Shaping a nanobody against a penicillin-binding C-terminal domain

A phenylalanine on one of the target's strands is the landmark of this site, touched by all three CDRs of the starting nanobody. The target is a penicillin-binding C-terminal domain-containing protein from a Verrucomicrobiota bacterium. Nothing here is measured: the structures and the effects on binding are all computed predictions.

Target sequence: MPRKLPPPFLPGTAAEFVARSGNVPRITSPSSEREILLTSANTIPLQAKADADVREIYWFAGKTFIGKGPPQEVVSWKASAGQYELIALDDHGRSASSAITVQ

Starting nanobody sequence: QVQLQESGGGLVQAGGSLRLSCAVSGITVTDLHMYWYRQAPGKQRELVAIILSNGSTDYADSAKGRFTISRDNTKNTVYLQMDNLKPEDTAVYYCNALDYIDGYWGQGTQVTVSS

Here is the predicted structure of the unmutated complex.
């Protein structure tokens, strides 16, 4: 009999849903929860590793869309000083977040 | 607490249309980045469409030109208009909000497209 993917989770558990449907993206740049100093170009390189089935990562700082691109390719974020919740959403609806402080 | 409820699925012939609804409560829909995704039996789930809080939209390649995401702020509801449906669009469709990724994952709404 063919194997079936796990069914969607019951209401209330996003974490269980992720465990059954594959891995969330792993944000590799910037390193999580560190203070980041802006470069002379005033940009922060964004990069994530993802499962082989991912073709697109969407990047957000809080409610602000930054940009999109394939996994492991750099997306440049022109950031101001501040505190942000950086979010990576893949084209399968899996997401990861990291708290970032930019100085 | 934020809650999302999908509806509007059903059985439709190939080439037909459906409009899915995602009713949002507990938060104003314009404060959210909202998205639809779907999962068919035996397939990995896939992102279908995004509507950002500022109203900008983006679509997966499989949806471009056939599906339209929109919202009605007075009803606090996000829609997915699906036109020219194909059997490969058969799936359970779910909505979600970026700011509440760990929030309520509804049962979804089943869309079945027969040839």
């Amino acid at each position: 009999m063919p194997r079936k993917l796990p069914p969607p989770f019951l209401p209330g558990t996003a974490a269980e849903f992720v465990a059954r449907s594959g891995n969330v993206p792993r944000i590799t740049s910037p390193s999580s929860e560190r203070e980041i100093l802006l470069t002379s170009a005033n940009t922060i390189p964004l990069q994530a590793k993802a499962d082989a089935d991912v073709r697109e990562i969407y990047w957000f700082a809080g409610k602000t869309f930054i940009g999109k691109g394939p996994p492991q390719e750099v997306v440049s974020w022109k950031a101001s000083a501040g505190q942000y919740e950086l979010i990576a959403l893949d084209d399968h609806g899996r997401s990861a977040s990291s708290a970032i402080t930019v100085q | 607490q934020v809650q999302l409820q999908e509806s509007g699925g059903g059985l439709v012939q190939a080439g037909g249309s459906l409009r899915l609804s995602c009713a949002v409560s507990g938060i104003t829909v314009t404060d959210l980045h909202m998205y639809w995704y779907r999962q068919a039996p035996g397939k990995q789930r896939e992102l279908v469409a995004i509507i950002l809080s500022n109203g900008s939209t983006d679509y997966a390649d499989s949806a471009k030109g056939r599906f339209t995401i929109s919202r009605d702020n007075t009803k606090n509801t996000v829609y997915l208009q699906m036109d020219n449906l194909k059997p490969e669009d058969t799936a359970v469709y779910y909505c979600n909000a970026l700011d509440y990724i760990d929030g309520y994952w509804g049962q979804g709404t089943q869309v079945t497209v027969s040839s």

Numbering runs sequentially along each chain rather than by an antibody scheme. The landmark is target Phe60, which forms a largely hydrophobic face with Tyr58, Phe65, Ile87 and Leu89. The binder covers it with His33, Tyr35, Ile50, Leu52 and Leu98, while its Asp58 and Asp99 pair with target Lys68 and Lys63. Each round mutates the baseline, the best design so far.

Consider first Y100F, which is predicted to leave binding about where it is. Binder Tyr100 in CDR3 has no steady target contact, so its hydroxyl has no obvious job to lose. The variant cannot be placed reliably, and the baseline stays.

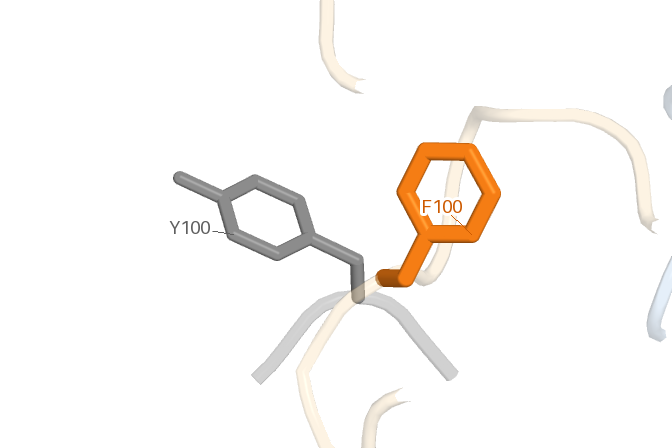
Y100F on the earlier design's pose, with the old side chain gray and the new one orange; target residues, blue in the close-ups, are too distant to appear here. Here and below, any dashes link polar atoms that lie close in one sampled model; only those that persist from model to model count as bonds in the text.

The I50M, L98F variant shows poorer predicted binding. In the baseline, Ile50 of CDR2 rests on target Tyr58, and Leu98 of CDR3 fits against target Phe60, Ile87 and Leu89. A rigid ring may crowd that spot, but with two mutations and an uncertain pose, neither can be singled out.

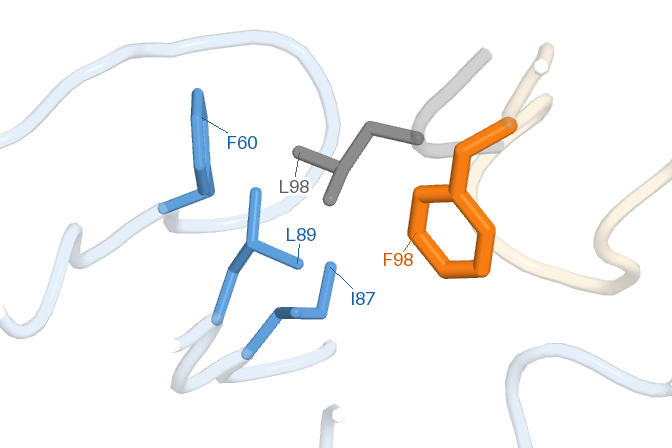
L98F beside target Phe60, Ile87 and Leu89.

If D102V is applied, binding is expected to stay flat. Asp102 in CDR3 has no regular partner, and valine only grazes target Leu10. The pose shifts, bringing binder Tyr37 onto target His92 and binder Tyr100 onto target Gly62 and Glu85, while contacts to target Gly93, Tyr58 and Ile87 drop away. The trade seems to cancel out, and the mutation is not kept.

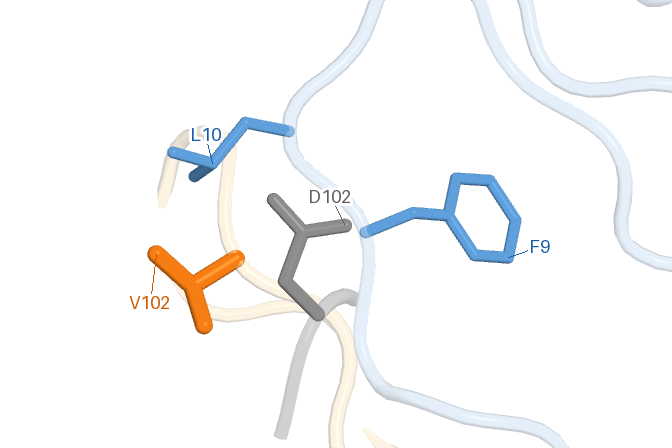
D102V near target Phe9 and Leu10, with the old binder laid onto the new pose.

The computed effect of H33Y with L52W on affinity is detrimental. His33 in CDR1 lies against target Phe60 and Lys63 and hydrogen-bonds to the lysine's backbone, while Leu52 in CDR2 touches target Phe60 and Phe65. Both replacements are larger and may overfill the space, though there is no dependable pose to show it.

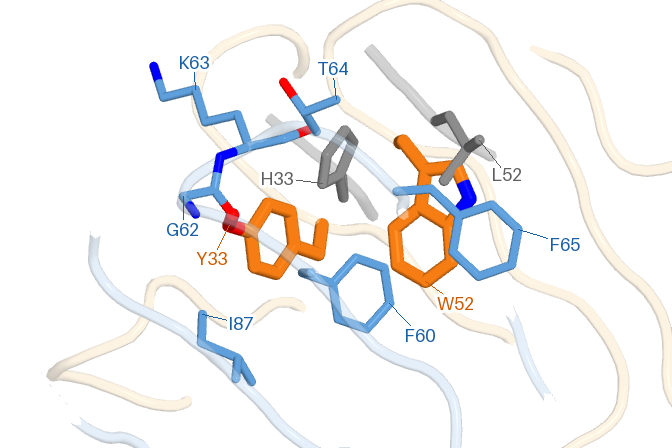
H33Y and L52W among target Phe60, Gly62, Lys63 and Phe65.

The H33Y mutation alone compromises predicted affinity. The pose is again uncertain, but the longer tyrosine probably cannot reproduce the histidine's hydrogen bond to the target backbone. This could account for the previous round, leaving the effect of tryptophan at binder position 52 unknown.

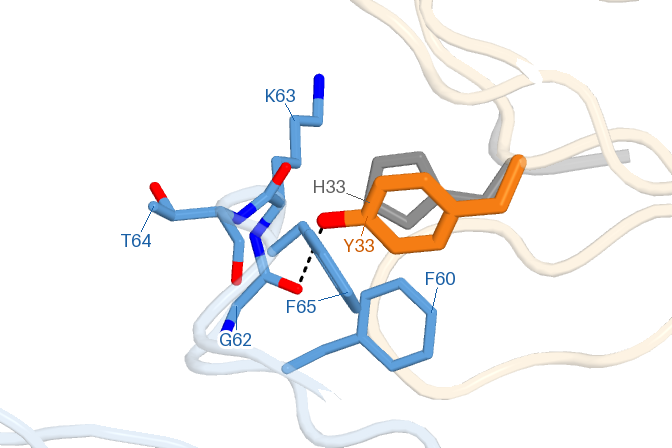
H33Y beside target Phe60 and the stretch from Gly62 to Phe65.

Modelling I50L with L98F places the pair below the baseline. No convincing pose shows what becomes of the contacts with target Tyr58, Phe60, Ile87 and Leu89. L98F has now appeared in two setbacks, which makes it a suspect, but binder Ile50 changes both times too.

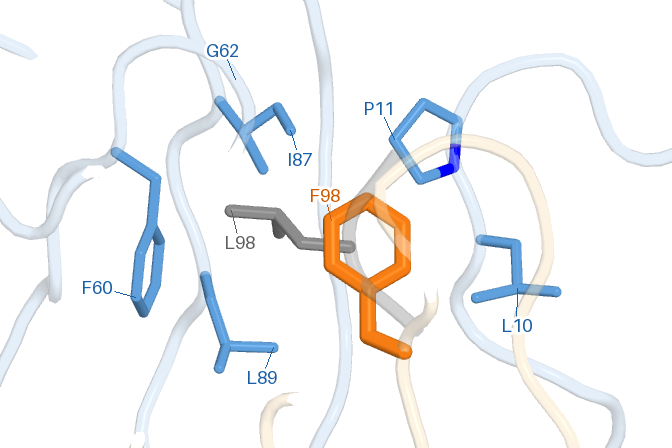
L98F with target Leu10, Pro11, Phe60, Gly62, Ile87 and Leu89.

Consider Y35N with L52F, which together improve predicted binding greatly. In CDR1, Tyr35 leans on target Leu89, whereas Asn35 makes no lasting contact. In CDR2, Phe52 keeps the leucine's contacts with target Phe60 and Phe65 and also reaches Tyr58. The pose shifts: binder Asp31 gains packing and a salt bridge with target Lys63, binder His33 bonds to the backbone of target Gly62, and binder Arg45 loses its bond to target Gly93. A ring settling among three aromatics is an attractive explanation, although removing the tyrosine may also let the binder reseat. Both mutations enter the baseline.

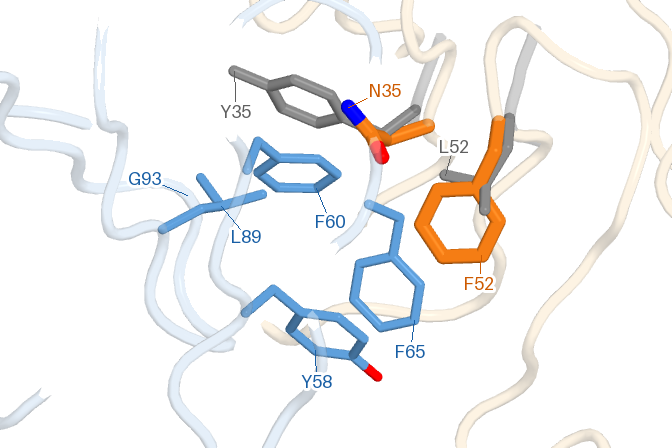
L52F and Y35N with target Tyr58, Phe60, Phe65, Leu89 and Gly93.

The I101R variant shows essentially unchanged binding in the model. Ile101 in CDR3 has no steady contact in this pose, and arginine merely brushes target Arg3 and Lys4, whose like charges offer it little. Isoleucine stays.

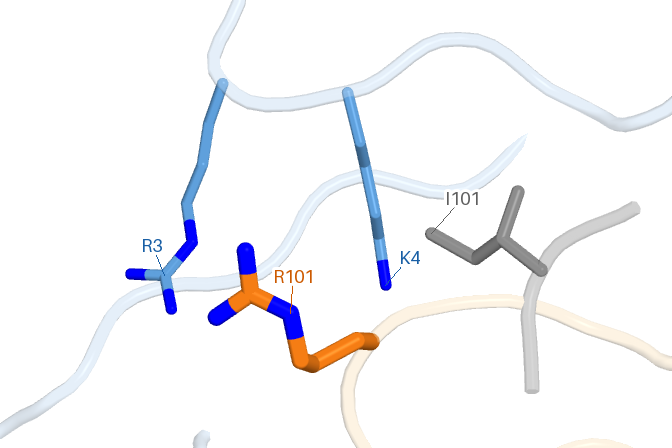
I101R near target Arg3 and Lys4, with the old binder laid onto the new pose.

If D58G and D102Y are applied, predicted binding falls sharply. Binder Asp58 in CDR2 hydrogen-bonds to target Tyr58 and forms a salt bridge with Lys68, and glycine can do neither. Since binder Asp102 has no steady contact, D58G is the likelier cause, but the variant's pose is unresolved and the new tyrosine could contribute.

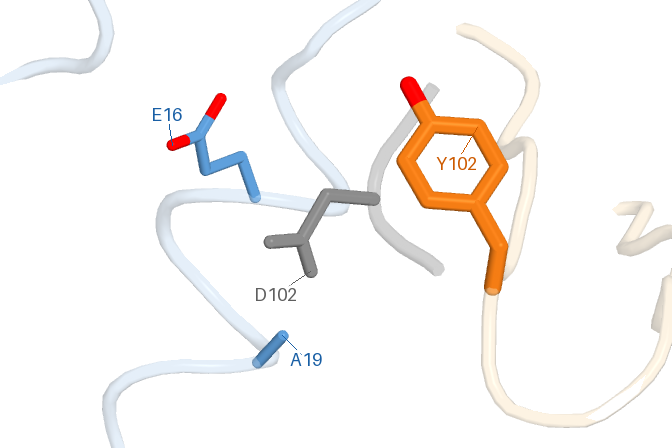
D102Y near target Glu16 and Ala19, with the variant laid onto the earlier design's pose.

The expected effect of G103F on affinity is beneficial. Gly103 in CDR3 offers the target no side chain, whereas phenylalanine lies on target Leu89 and Ser95, plausibly covering more of the hydrophobic face. The pose shifts so that binder Ile101 meets target Glu85 and Ile87. Binder Asp99 takes over from Asp31 in pairing with target Lys63, and binder His33 gives up its bond to target Gly62. Phe103 joins the baseline.

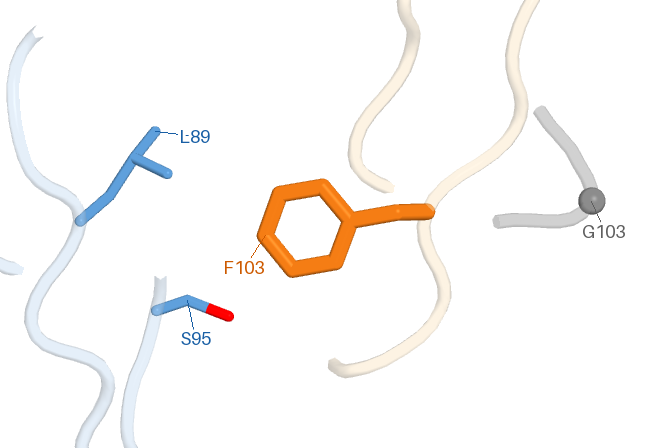
G103F beside target Leu89 and Ser95, with the old binder laid onto the new pose.

The S53L and I101R mutations together reduce predicted affinity. In CDR2, Leu53 presses on target Lys63, which the serine only skims. Binder Arg101 keeps the contacts with target Glu85 and Ile87 and adds a salt bridge to the glutamate. Elsewhere, target Lys63 gains a hydrogen bond with the backbone of binder Asp31 and loses touch with binder Tyr100. These contacts look mostly favorable and do not explain the decline.

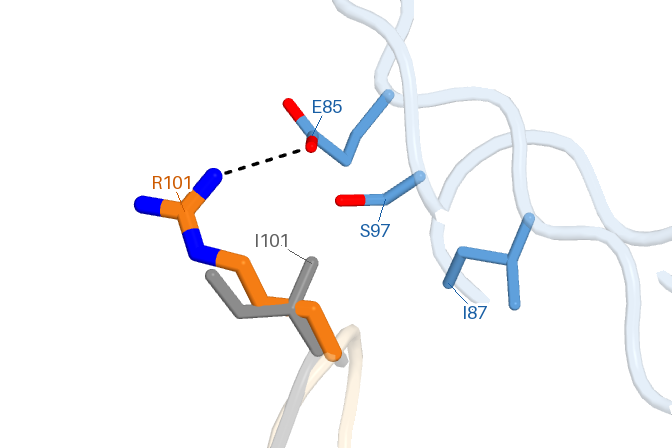
I101R with target Glu85, Ile87 and Ser97, with the old binder laid onto the new pose.

The calculation puts Y100F with I101R below the baseline. Binder Phe100 retains target Gly62 and Glu85 but lets go of Lys63, which also loses its salt bridge with binder Asp99. Binder Arg101 pairs with target Glu85 but leaves Ile87, which binder Leu98 now touches. Either mutation could carry the cost.

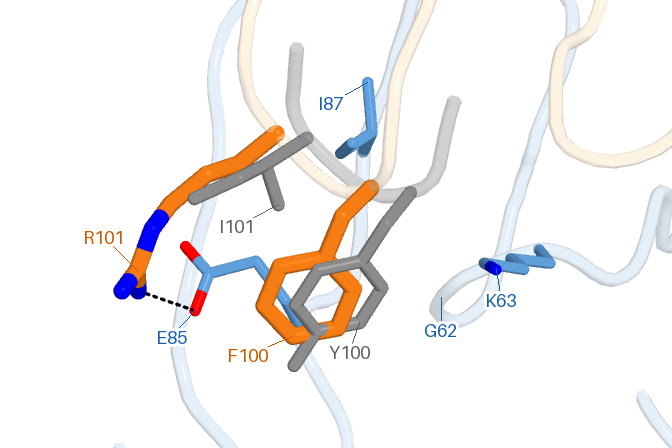
Y100F and I101R beside target Gly62, Lys63, Glu85 and Ile87.

Consider H33N with Y100S, which are predicted to leave binding much the same. Binder Asn33 preserves both the contact with target Phe60 and the bond to the Lys63 backbone, suggesting that a compact polar side chain is what this position needs. Binder Ser100 keeps only target Gly62, losing Lys63 and Glu85. New contacts from binder Gln44 to target His92 and from binder Ser53 to the Lys63 backbone may compensate. The baseline stands.

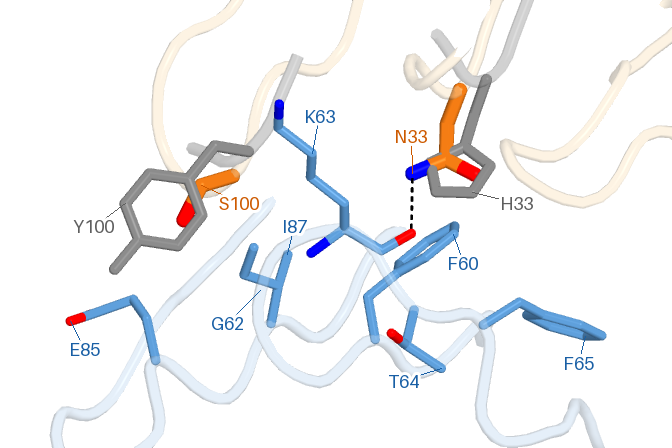
Y100S and H33N with target Phe60, Gly62, Lys63 and Glu85.

The I101R variant of the present baseline shows poorer modelled binding. Arginine touches target Glu85 without a salt bridge and abandons Ile87, while binder Tyr100 comes off target Lys63. The same mutation is neutral before G103F, so the likely difference is that isoleucine now has a seat on the target, where a long, charged side chain fits less well even when it finds a salt bridge.

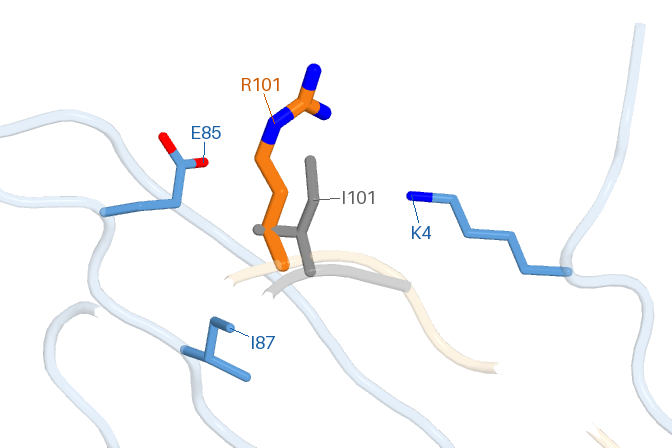
I101R with target Lys4, Glu85 and Ile87.

If N35F is applied, binding is predicted to go up. The idle Asn35 of CDR1 becomes a ring against target Phe60 and Leu89. Binder Gln44 and Leu98 gain contacts with target His92 and Ile87 respectively, while binder Asp58 loses its packing against target Tyr58. The site seems to welcome a ring without the hydroxyl of the original tyrosine, though the two are never compared in the same background. Phe35 is carried forward.

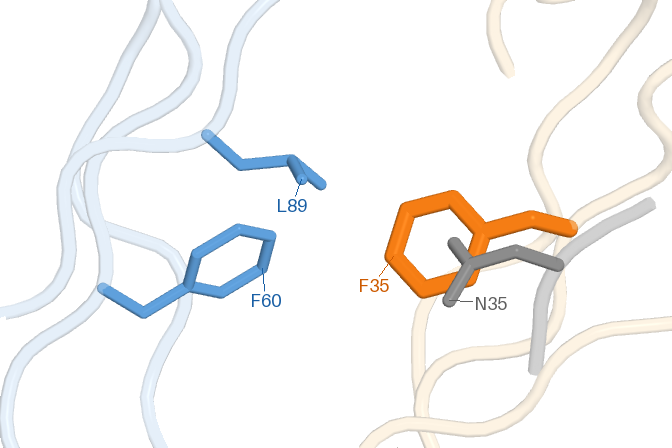
N35F beside target Phe60 and Leu89.

The predicted effect of I50F with Y104H on affinity is strongly detrimental. Binder Phe50 still touches target Tyr58, but that tyrosine loses its contact with binder Phe52 and its hydrogen bond with binder Asp58, which also stops packing against target Lys68. In CDR3, Tyr104 only grazes target Lys4, and histidine holds no contact. The bulkier residue at position 50 probably displaces its neighbours, although it is not tested alone.

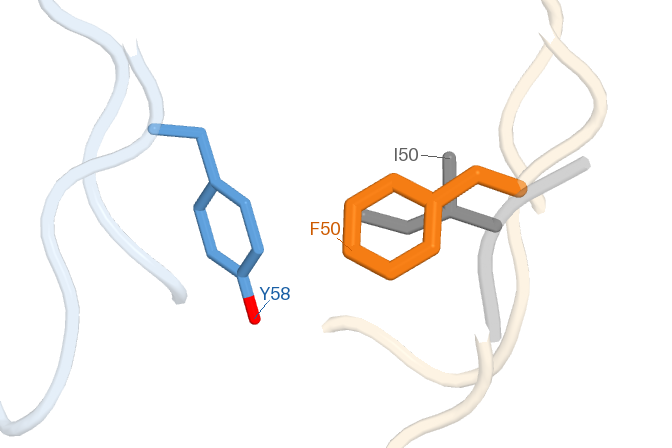
I50F beside target Tyr58.

The L98M mutation leaves computed affinity about level. Methionine in CDR3 reaches target Phe60 and Ile87 just as leucine does, though binder Phe35 slips off Phe60. A flexible hydrophobic side chain of similar size appears acceptable without offering an advantage, so leucine stays.

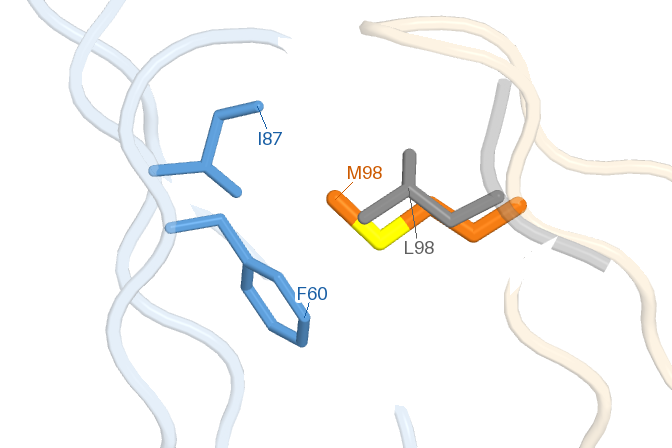
L98M beside target Phe60 and Ile87.

The best design carries Y35F, L52F and G103F relative to the start. Its predicted binding is far better, and its interface is modelled with confidence.

Final sequence: QVQLQESGGGLVQAGGSLRLSCAVSGITVTDLHMFWYRQAPGKQRELVAIIFSNGSTDYADSAKGRFTISRDNTKNTVYLQMDNLKPEDTAVYYCNALDYIDFYWGQGTQVTVSS

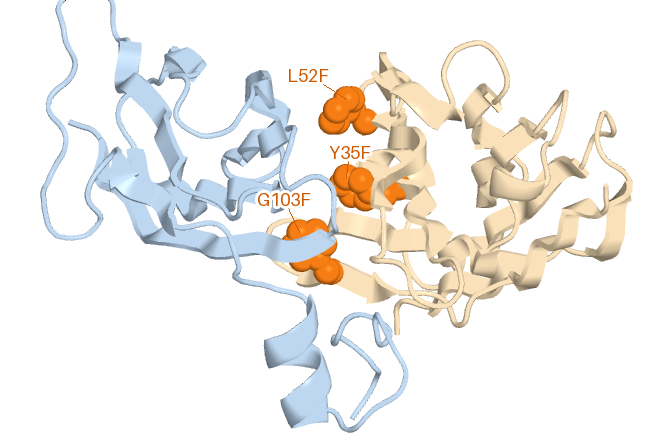
The final complex, with the target pale blue, the binder pale orange and the side chains that differ from the start as orange spheres.

The predictions favor a binder that covers the target's hydrophobic strands with well-placed phenylalanines: position 35 on target Phe60 and Leu89, position 103 on target Leu89 and Ser95, and probably position 52 among target Tyr58, Phe60 and Phe65. Between these rings they favor aliphatic side chains, with isoleucine at binder positions 50 and 101 and leucine or methionine at 98. Around the edge, they favor a compact hydrogen-bonding residue at 33 for the backbone of target Lys63, and an aspartate at 58 for target Tyr58 and Lys68. Binder framework residues Gln44, Arg45 and Leu47 hold the target loop at Asp91 and His92 but are never varied, while binder position 100 appears forgiving.

The predictions argue against tyrosine at 33, and against arginine at 101 once that position meets the target. Less certainly, because the evidence comes from paired mutations, they also disfavor replacing Ile50, putting phenylalanine at 98 or removing Asp58. Added bulk seems to pay where it reaches uncovered hydrophobic surface, and to cost where it disturbs a fit or a hydrogen bond already in place.